# Nanobody mutants against an Hpt domain-containing protein from Rhodobacterales

Target sequence: MIDWDRVTRLRDDVGEDAFAEVKDMFVVETERVLSQFAAGGSGQWEEDFHSLKSSALNMGFEEVARLCQDAELRARTGAAGPADAAAVTASFKASMAAFEQGLAP

Starting nanobody, numbered sequentially along the chain: QVQLVETGGGLVQPGGSLRLSCTASGFVFDIANENWVRQAPGKGLEWLSGIRYANGDTYYVDSVKGRFTISRDNAKNTLYLQMNSLQPDDTAVYFCAREYQFLGRIVKTYWGQGTQVTVSS

The predicted pose of the binder on its target:
């Protein structure tokens, strides 16, 4: 679900303030895209899943990244849709809960 | 941890040349820009030159254009500043700076500790 080695390395490399900012940016942008999915999508499934995959990998959200990669590949053939969006949304919610729990002191 | 280390500074006579190197270690995000900045004694920071990582476009302040050349070696993770026709006014501590981006925004800038360049007879 979460690649904690990646999260720890990132946090150590950028420091707490930059990490908090990047975390907030990631959450806000991911929730914006997921809201578009809930509203029927942006019409650009491949680009949206590709972008989410990239940011999720950087943040150590490895399950979200895997689901986005699968959805990106389906989007290239026109096969991506609401089911892919729902899977990514569910994974993000579960991953975010695990992430917050793992960051707690 | 991301670290930037400058080398190549020193004492040089007017009209001389130096090449500065800035070697980075560590990795966090996509690189947006790399820069050379200097601080003369008793002065503020002066941006000199930059290179945009994605396309390699280079930029210079007018006072160094034609004399200074920024370049990079991706394999060595190293930024260079070739300085020719040095004048006493170029005396300063020279810093490299690397800007990292996330989701299209600059989120962290790293600085080296600086290297002293002195131009004097």
């Amino acid at each position: 679900m979460i690649d904690w080695d990646r999260v720890t390395r990132l946090r150590d490399d950028v420091g707490e303030d930059a990490f908090a900012e990047v975390k907030d940016m990631f959450v806000v942008e991911t929730e914006r895209v997921l809201s578009q999915f809930a509203a029927g999508g942006s019409g650009q499934w491949e680009e949206d899943f590709h972008s989410l995959k990239s940011s999720a990998l950087n943040m150590g959200f490895e399950e979200v990244a895997r689901l986005c990669q699968d959805a990106e590949l389906r989007a290239r053939t026109g096969a991506a849709g609401p089911a892919d969006a729902a899977a990514v949304t569910a994974s993000f919610k579960a991953s975010m809960a695990a992430f917050e729990q793992g960051l707690a002191p | 941890q991301v670290q930037l280390v400058e080398t190549g500074g020193g004492l040089v006579q007017p009209g001389g040349s130096l090449r500065l190197s800035c070697t980075a270690s560590g990795f966090v995000f996509d690189i947006a820009n790399e820069n050379w900045v200097r601080q003369a004694p008793g002065k503020g920071l002066e941006w000199l030159s930059g290179i945009r990582y994605a396309n390699g476009d280079t930029y210079y302040v007018d006072s160094v254009k034609g004399r200074f050349t920024i370049s990079r070696d991706n394999a060595k993770n190293t930024l260079y500043l070739q300085m020719n026709s040095l004048q006493p006014d170029d005396t300063a501590v020279y810093f490299c700076a690397r800007e990292y981006q996330f989701l299209g925004r600059i989120v962290k800038t790293y600085w080296g500790q600086g290297t002293q360049v002195t131009v004097s007879s």

All structures and changes in binding described here are computed predictions, and none has been confirmed by measurement.

## CDR1 and the flank of CDR3

Swapped into the starting nanobody, which is the first parent sequence, V28->P and R105->K do not appreciably alter predicted binding. Binder V28 rests against target D13 and makes a backbone hydrogen bond to target R6, whereas proline only grazes target R6 and V14. Lysine keeps the positive charge and long chain of R105, and with them the salt bridge to target E21 and the contact with target M25. The parent sequence stays as it is.

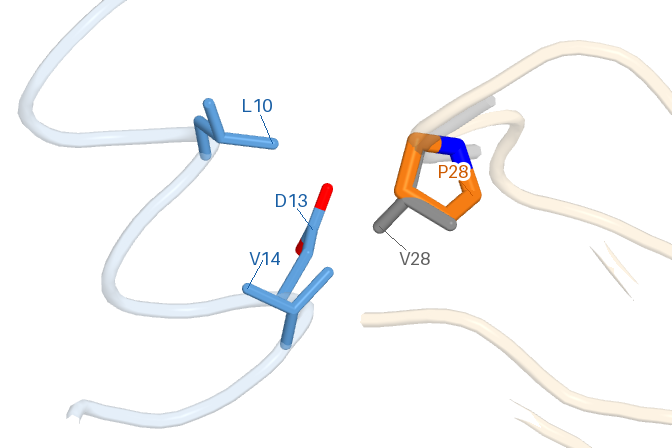
V28->P beside target L10, D13 and V14, with the old side chain in gray, the new one in orange and target residues in blue. The close-ups each come from a single predicted structure, whose polar contacts are dashed; the discussion ignores those that don't recur across predictions.

Introduce K108->W and what you get is a predicted decline in binding. Binder K108 hydrogen-bonds to the backbone of target V14, while the tryptophan cannot be placed reliably. A rigid double ring is probably a poor substitute for a flexible chain ending in an amine, and lysine stays.

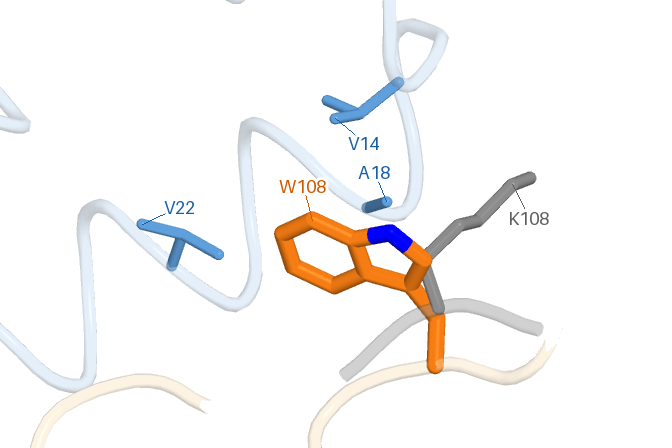
K108->W with target V14, A18 and V22.

## The tip of CDR3

Engineered into the parent sequence, F102->M and L103->H greatly loosen predicted binding. Binder F102 lies in a mostly hydrophobic patch formed by target V22, M25, F26, S55, N58 and M59, with binder L103 alongside on target M25 and E29. Neither replacement has a well-defined position. Losing a broad aromatic ring and adding a polar one could each be costly, but this mutant does not separate the effects. Both mutations are dropped.

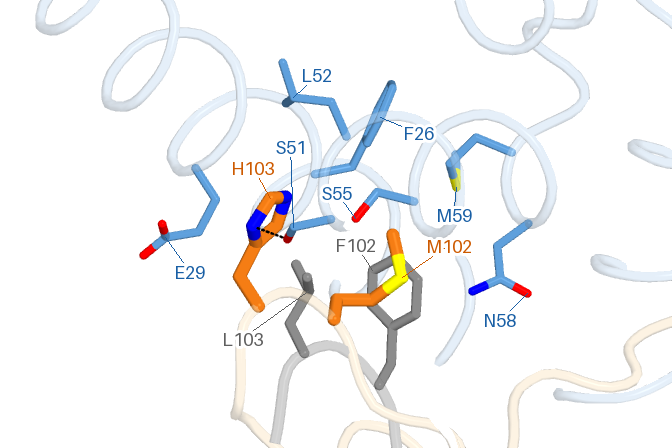
F102->M and L103->H with target residues including F26, E29, S55, N58 and M59.

Swapped in together, V28->L and L103->F are predicted to impair binding. Both enlarge a nonpolar side chain that already touches the target, at D13 for the valine and at M25 and E29 for the leucine. Crowding is a plausible cause, although the new side chains are modelled too uncertainly to show it. Neither is kept.

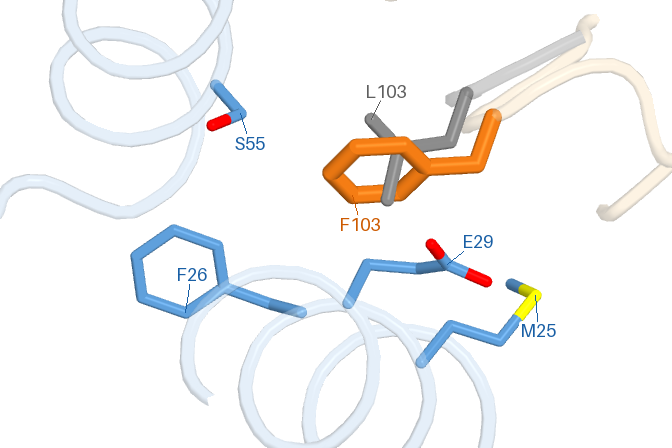
L103->F with target M25, F26, E29 and S55.

## CDR1 and CDR2

Introduce V28->D with Y53->L and the result is an improvement in computed binding. The aspartate forms a salt bridge with target R6, where valine offers a backbone hydrogen bond. Binder position 53 has no lasting contact in either form. Elsewhere, binder F29 leaves target L10, V22 and N58 for D13, and binder Y100 settles against target V14. The charge pair may contribute, but the gain belongs to the mutations jointly, and both enter the parent sequence.

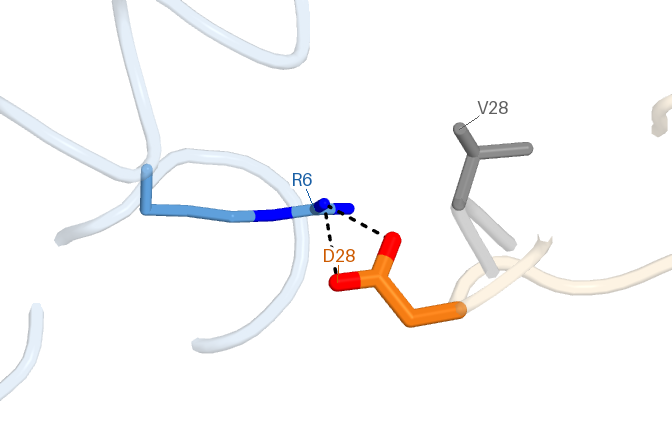
V28->D with target R6, the old binder laid onto the new pose.

Built into this new parent, N33->I tightens predicted binding by a large margin. Neither asparagine nor isoleucine makes steady contact with the target, so the effect appears indirect, perhaps through the shape or seating of CDR1. Binder Q1 gains a backbone-to-backbone hydrogen bond with target D12, binder F27 gains a backbone hydrogen bond to target D13, and binder D28 reaches target L10. Binder F29 lets go of target D13. The mutation is carried forward.

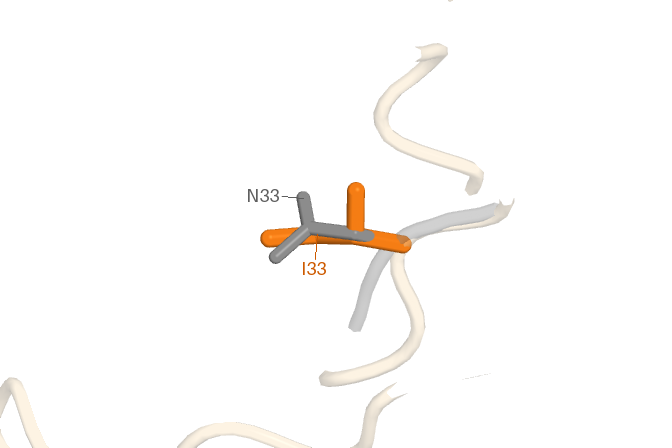
N33->I, the old binder laid onto the new pose, with no target residue close enough to be drawn.

Swapped into the parent sequence, D28->H and D30->Q impair modelled binding. In the parent, both aspartates form salt bridges with target R6. The histidine keeps a backbone hydrogen bond to target D13 but lies against target R9, and the glutamine has no stable partner. The recently gained hydrogen bonds of binder Q1 and F27 also disappear. Removing both negative charges beside an arginine probably accounts for part of the loss, and the aspartates remain.

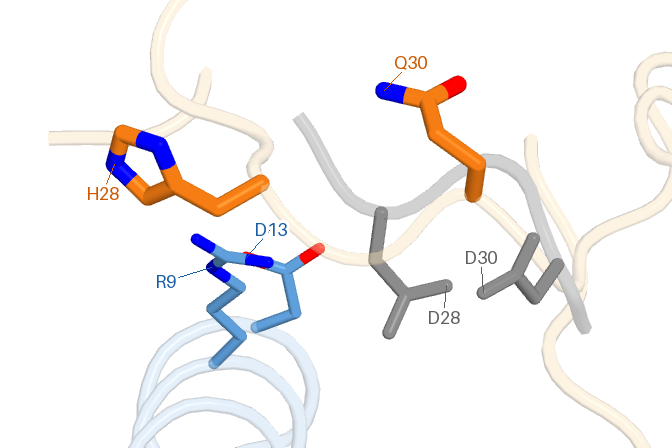
D28->H and D30->Q with target R9 and D13, the old binder laid onto the new pose.

## Binder positions 27 and 28 and the tip of CDR3

Introduce F27->H and F102->Y and you get a decline in expected binding. Histidine keeps the phenylalanine's contact with target R9 and its backbone hydrogen bond to target D13, and adds packing and hydrogen bonding to that aspartate. Tyrosine at 102 still covers target V22, M25 and F26 but loses S55, N58 and M59, while binder K108 comes off target A18. The extra hydroxyl may fit the patch poorly, though it is not tested alone. The parent is unchanged.

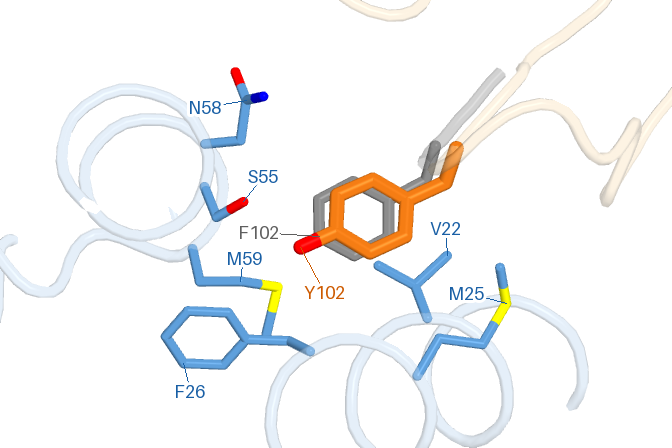
F102->Y with target V22, M25, F26, S55, N58 and M59.

Engineered into the parent sequence, F27->E loosens predicted binding. Glutamate forms a salt bridge with target R9, replacing the ring's contact with that arginine and the backbone hydrogen bond to target D13. At the same time, binder D28 loses target R6 and L10, which binder F29 now touches, and binder V2 leaves target D13. The new charge pair seems to cost more among its neighbours than it returns, and F27 stays.

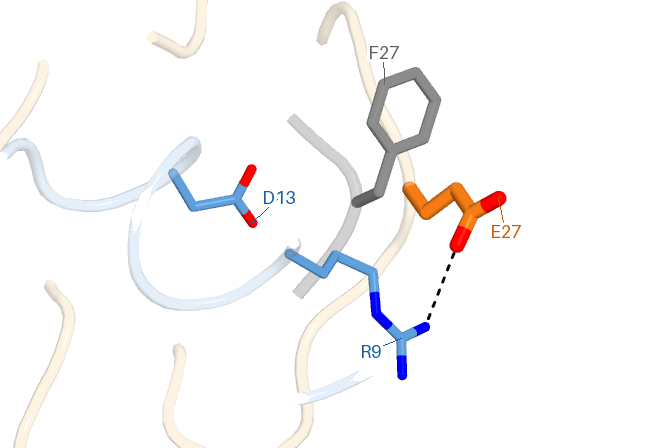
F27->E with target R9 and D13.

Placed in the same parent, L103->Y severely impairs computed binding. Tyrosine keeps leucine's contacts with target M25 and E29 and adds a hydrogen bond to target S55. Over in CDR1, however, binder D28 loses its hold on target R6 and L10 and its backbone hydrogen bond to D13, as binder F29 moves onto target R6, R9 and L10. A larger residue at the CDR3 tip may shift how the whole nanobody sits. The mutation is discarded.

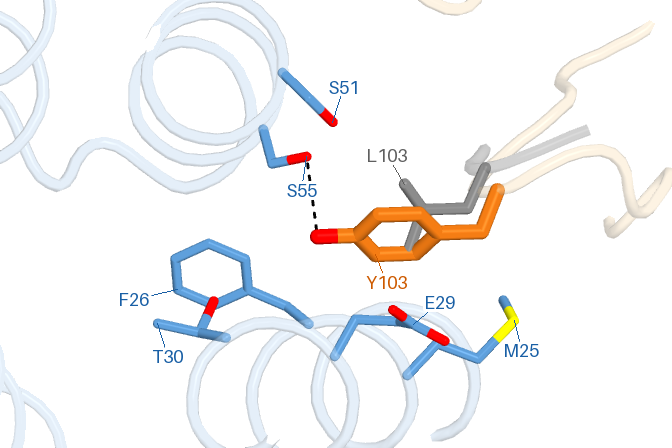
L103->Y with target residues including M25, F26, E29 and S55.

Introduce D28->R and what follows is a steep drop in predicted binding. Aspartate pairs with target R6 and touches target L10 and D13, while arginine holds no steady contact. Binder F27 also loses its backbone hydrogen bond to target D13, and binder K108 its contact with target A18. A long, positive side chain is probably unwelcome beside target R6 and R9, and it is not adopted.

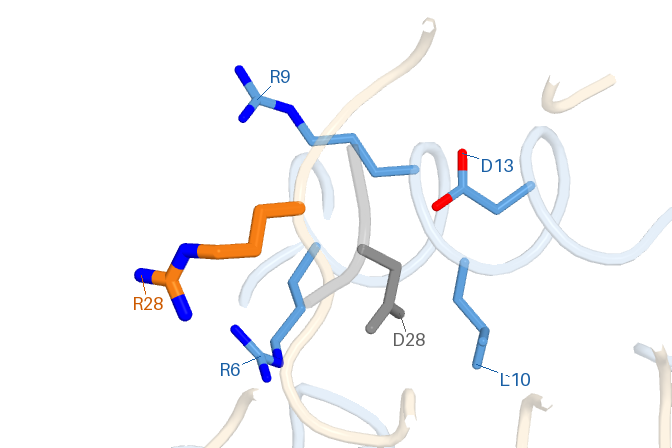
D28->R with target R6, R9, L10 and D13.

Built into the parent sequence, L103->N sharply loosens modelled binding. Leucine rests on target M25 and E29, but asparagine takes up no dependable position. The two are similar in size, which suggests that the site needs a nonpolar surface as well as the modest bulk implied by the tyrosine mutant. Leucine is retained.

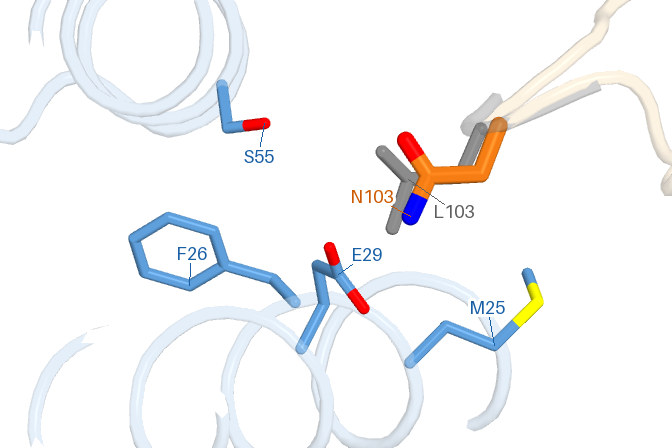
L103->N with target M25, F26, E29 and S55.

## Binder position 28 and the start of CDR3

Swapped into the parent sequence, D28->V and Q101->E boost predicted binding. Valine, the starting residue at 28, gives up the salt bridge with target R6 but lies against target R9, L10 and D13 and keeps the backbone hydrogen bond to D13. Binder D30 stops packing against target R6, though their salt bridge persists, and binder I31 leaves target L10. Position 101 has no steady contact before or after. The contacts do not clearly explain the gain or show which mutation supplies it. Both are carried forward.

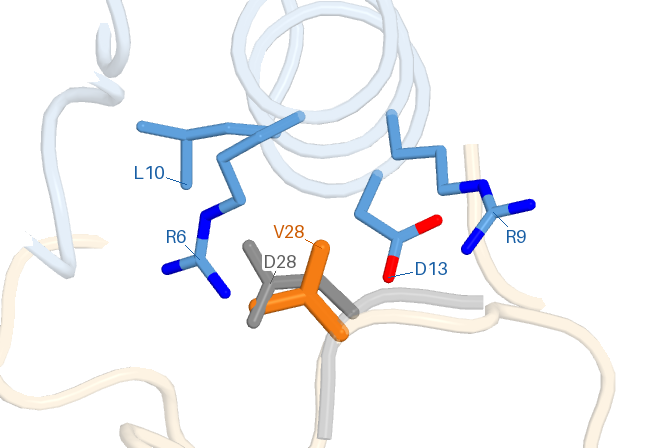
D28->V with target R6, R9, L10 and D13.

Introduce Y100->E and the outcome is a large decline in computed binding. Binder Y100 hydrogen-bonds to target D13 and lays its ring against target D13 and V14. Glutamate cannot be positioned with any certainty. It probably suffers both from lacking the ring and from bringing a negative charge toward an aspartate, and the tyrosine stays.

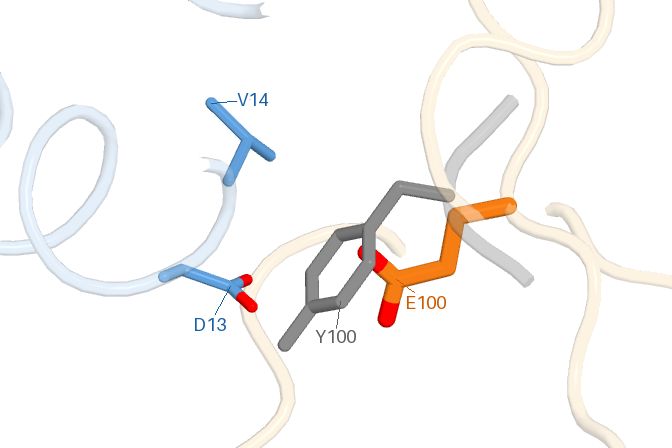
Y100->E with target D13 and V14.

## The edges of CDR1, and CDR2

Engineered in together, A32->P and D57->N greatly loosen expected binding. Neither position has a lasting contact with the target, before or after. Yet binder Q1 and F27 lose their backbone hydrogen bonds to target D12 and D13, and binder V28 loses target L10, while binder V107 gains target A18. Proline restricts the backbone and could distort CDR1, but a role for D57->N cannot be excluded. Both are set aside.

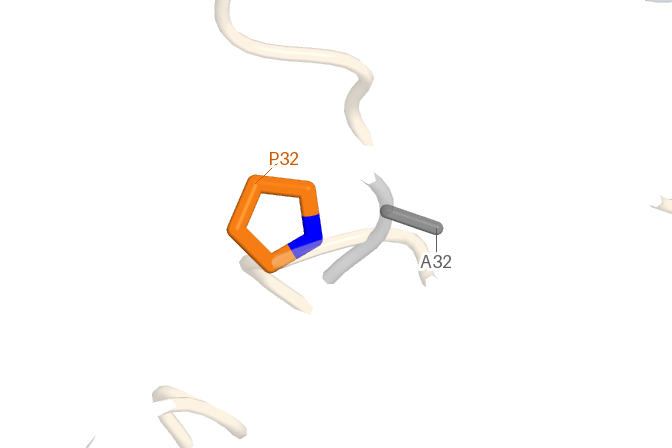
A32->P, with no target residue close enough to be drawn.

Swapped into the parent sequence, G26->H impairs predicted binding. Glycine and histidine each only brush target D13, but the mutant loses the contact between binder V2 and that aspartate. Glycine may allow a backbone shape or close approach that a side chain hinders, and it remains in place.

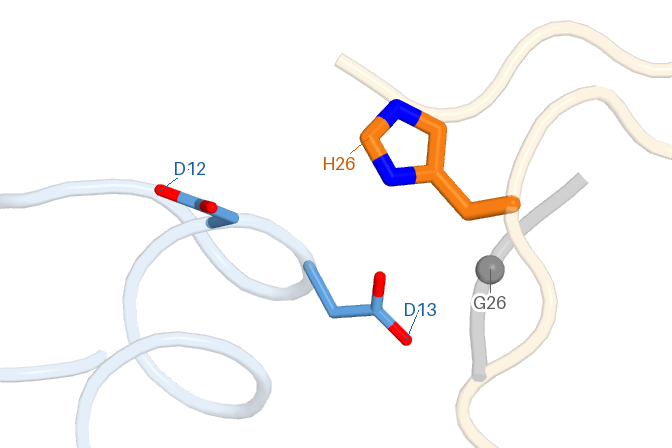
G26->H with target D12 and D13.

## Binder position 108 and CDR1

Introduce F27->Y and K108->P and what you get is a large fall in modelled binding. Tyrosine keeps the backbone hydrogen bond to target D13 and adds contact with target R9, and proline touches target V14 and A18 just as lysine does. Around them, binder Y110 switches its hydrogen bond from the backbone of target D13 to that of V14, binder V2 trades packing on target D13 for a backbone hydrogen bond, and binder V107 meets target E21. Proline may strain CDR3, although its effect is not isolated. Neither mutation is kept.

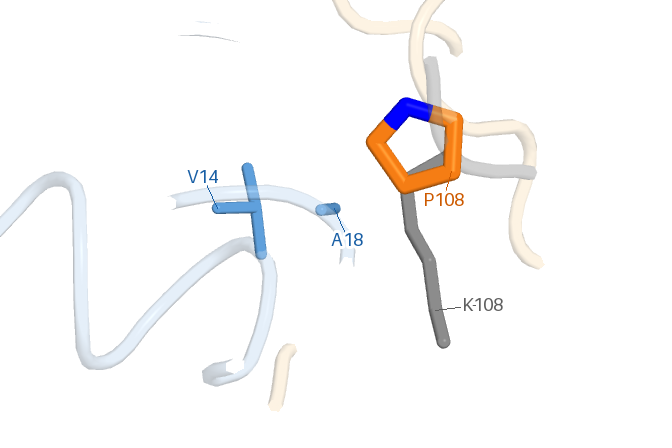
K108->P with target V14 and A18.

Engineered into the parent sequence alone, K108->L loosens predicted binding. Leucine and lysine both lie against target V14 and A18, so the contacts do not explain the loss. Together with the tryptophan mutant, it suggests that lysine's charge or flexibility matters. K108 stays.

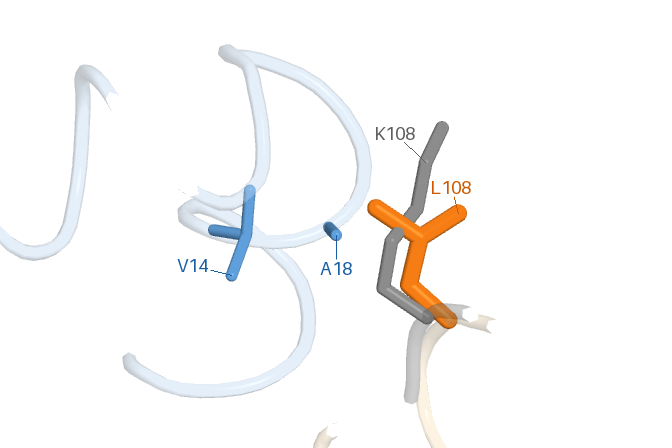
K108->L with target V14 and A18.

Swapped into the parent sequence, V28->I leaves computed binding about the same. Isoleucine keeps valine's contacts with target R9, L10 and D13, including the backbone hydrogen bond, and also reaches target R6. The extra carbon seems to be accommodated without benefit, and the parent keeps valine.

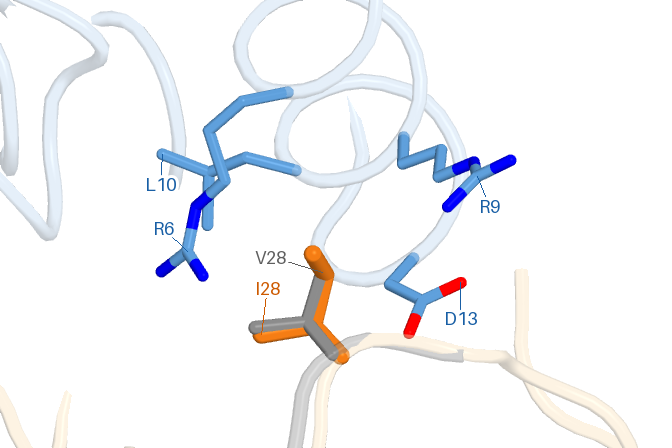
V28->I with target R6, R9, L10 and D13.

## The whole interface

The best design overall is the parent sequence established by D28->V and Q101->E. It differs from the start by N33->I, Y53->L and Q101->E, none of which steadily touches the target. Its interface is modelled with confidence, and its predicted binding is far better than that of the starting nanobody.

Final sequence: QVQLVETGGGLVQPGGSLRLSCTASGFVFDIAIENWVRQAPGKGLEWLSGIRLANGDTYYVDSVKGRFTISRDNAKNTLYLQMNSLQPDDTAVYFCAREYEFLGRIVKTYWGQGTQVTVSS

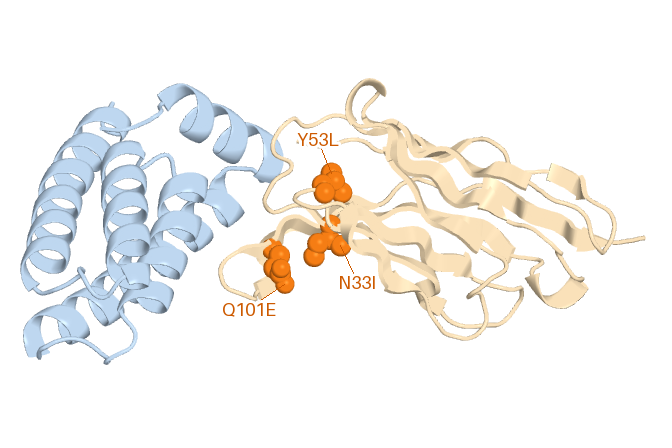
The final complex, with the target in pale blue, the binder in pale orange and the side chains that differ from the start as orange spheres.

The predictions favor a hydrophobic CDR3 tip on the target surface around V22, M25 and F26, with phenylalanine at binder position 102 and leucine at 103. On the flank, they favor a positive residue at binder 105 opposite target E21, and lysine at binder 108 against target V14 and A18.

Target D13 is the other focus, accepting hydrogen bonds from binder Y100 and the backbone of binder residues 27 and 28, while binder Y110 bonds to its backbone. In CDR1 the predictions favor glycine at 26, phenylalanine at 27, a compact residue such as valine or isoleucine at 28, an aspartate at 30 facing target R6, and isoleucine at 33, which seems to support the loop indirectly.

They disfavor polar or aromatic residues at binder 103, glutamate at 27 or 100, arginine at 28 and hydrophobic replacements at 108. Changes to binder F102 and prolines at 32 or 108 also look risky, although each is tested only alongside another mutation. A new hydrogen bond or salt bridge is not expected to help if it unseats the contacts CDR1 already makes.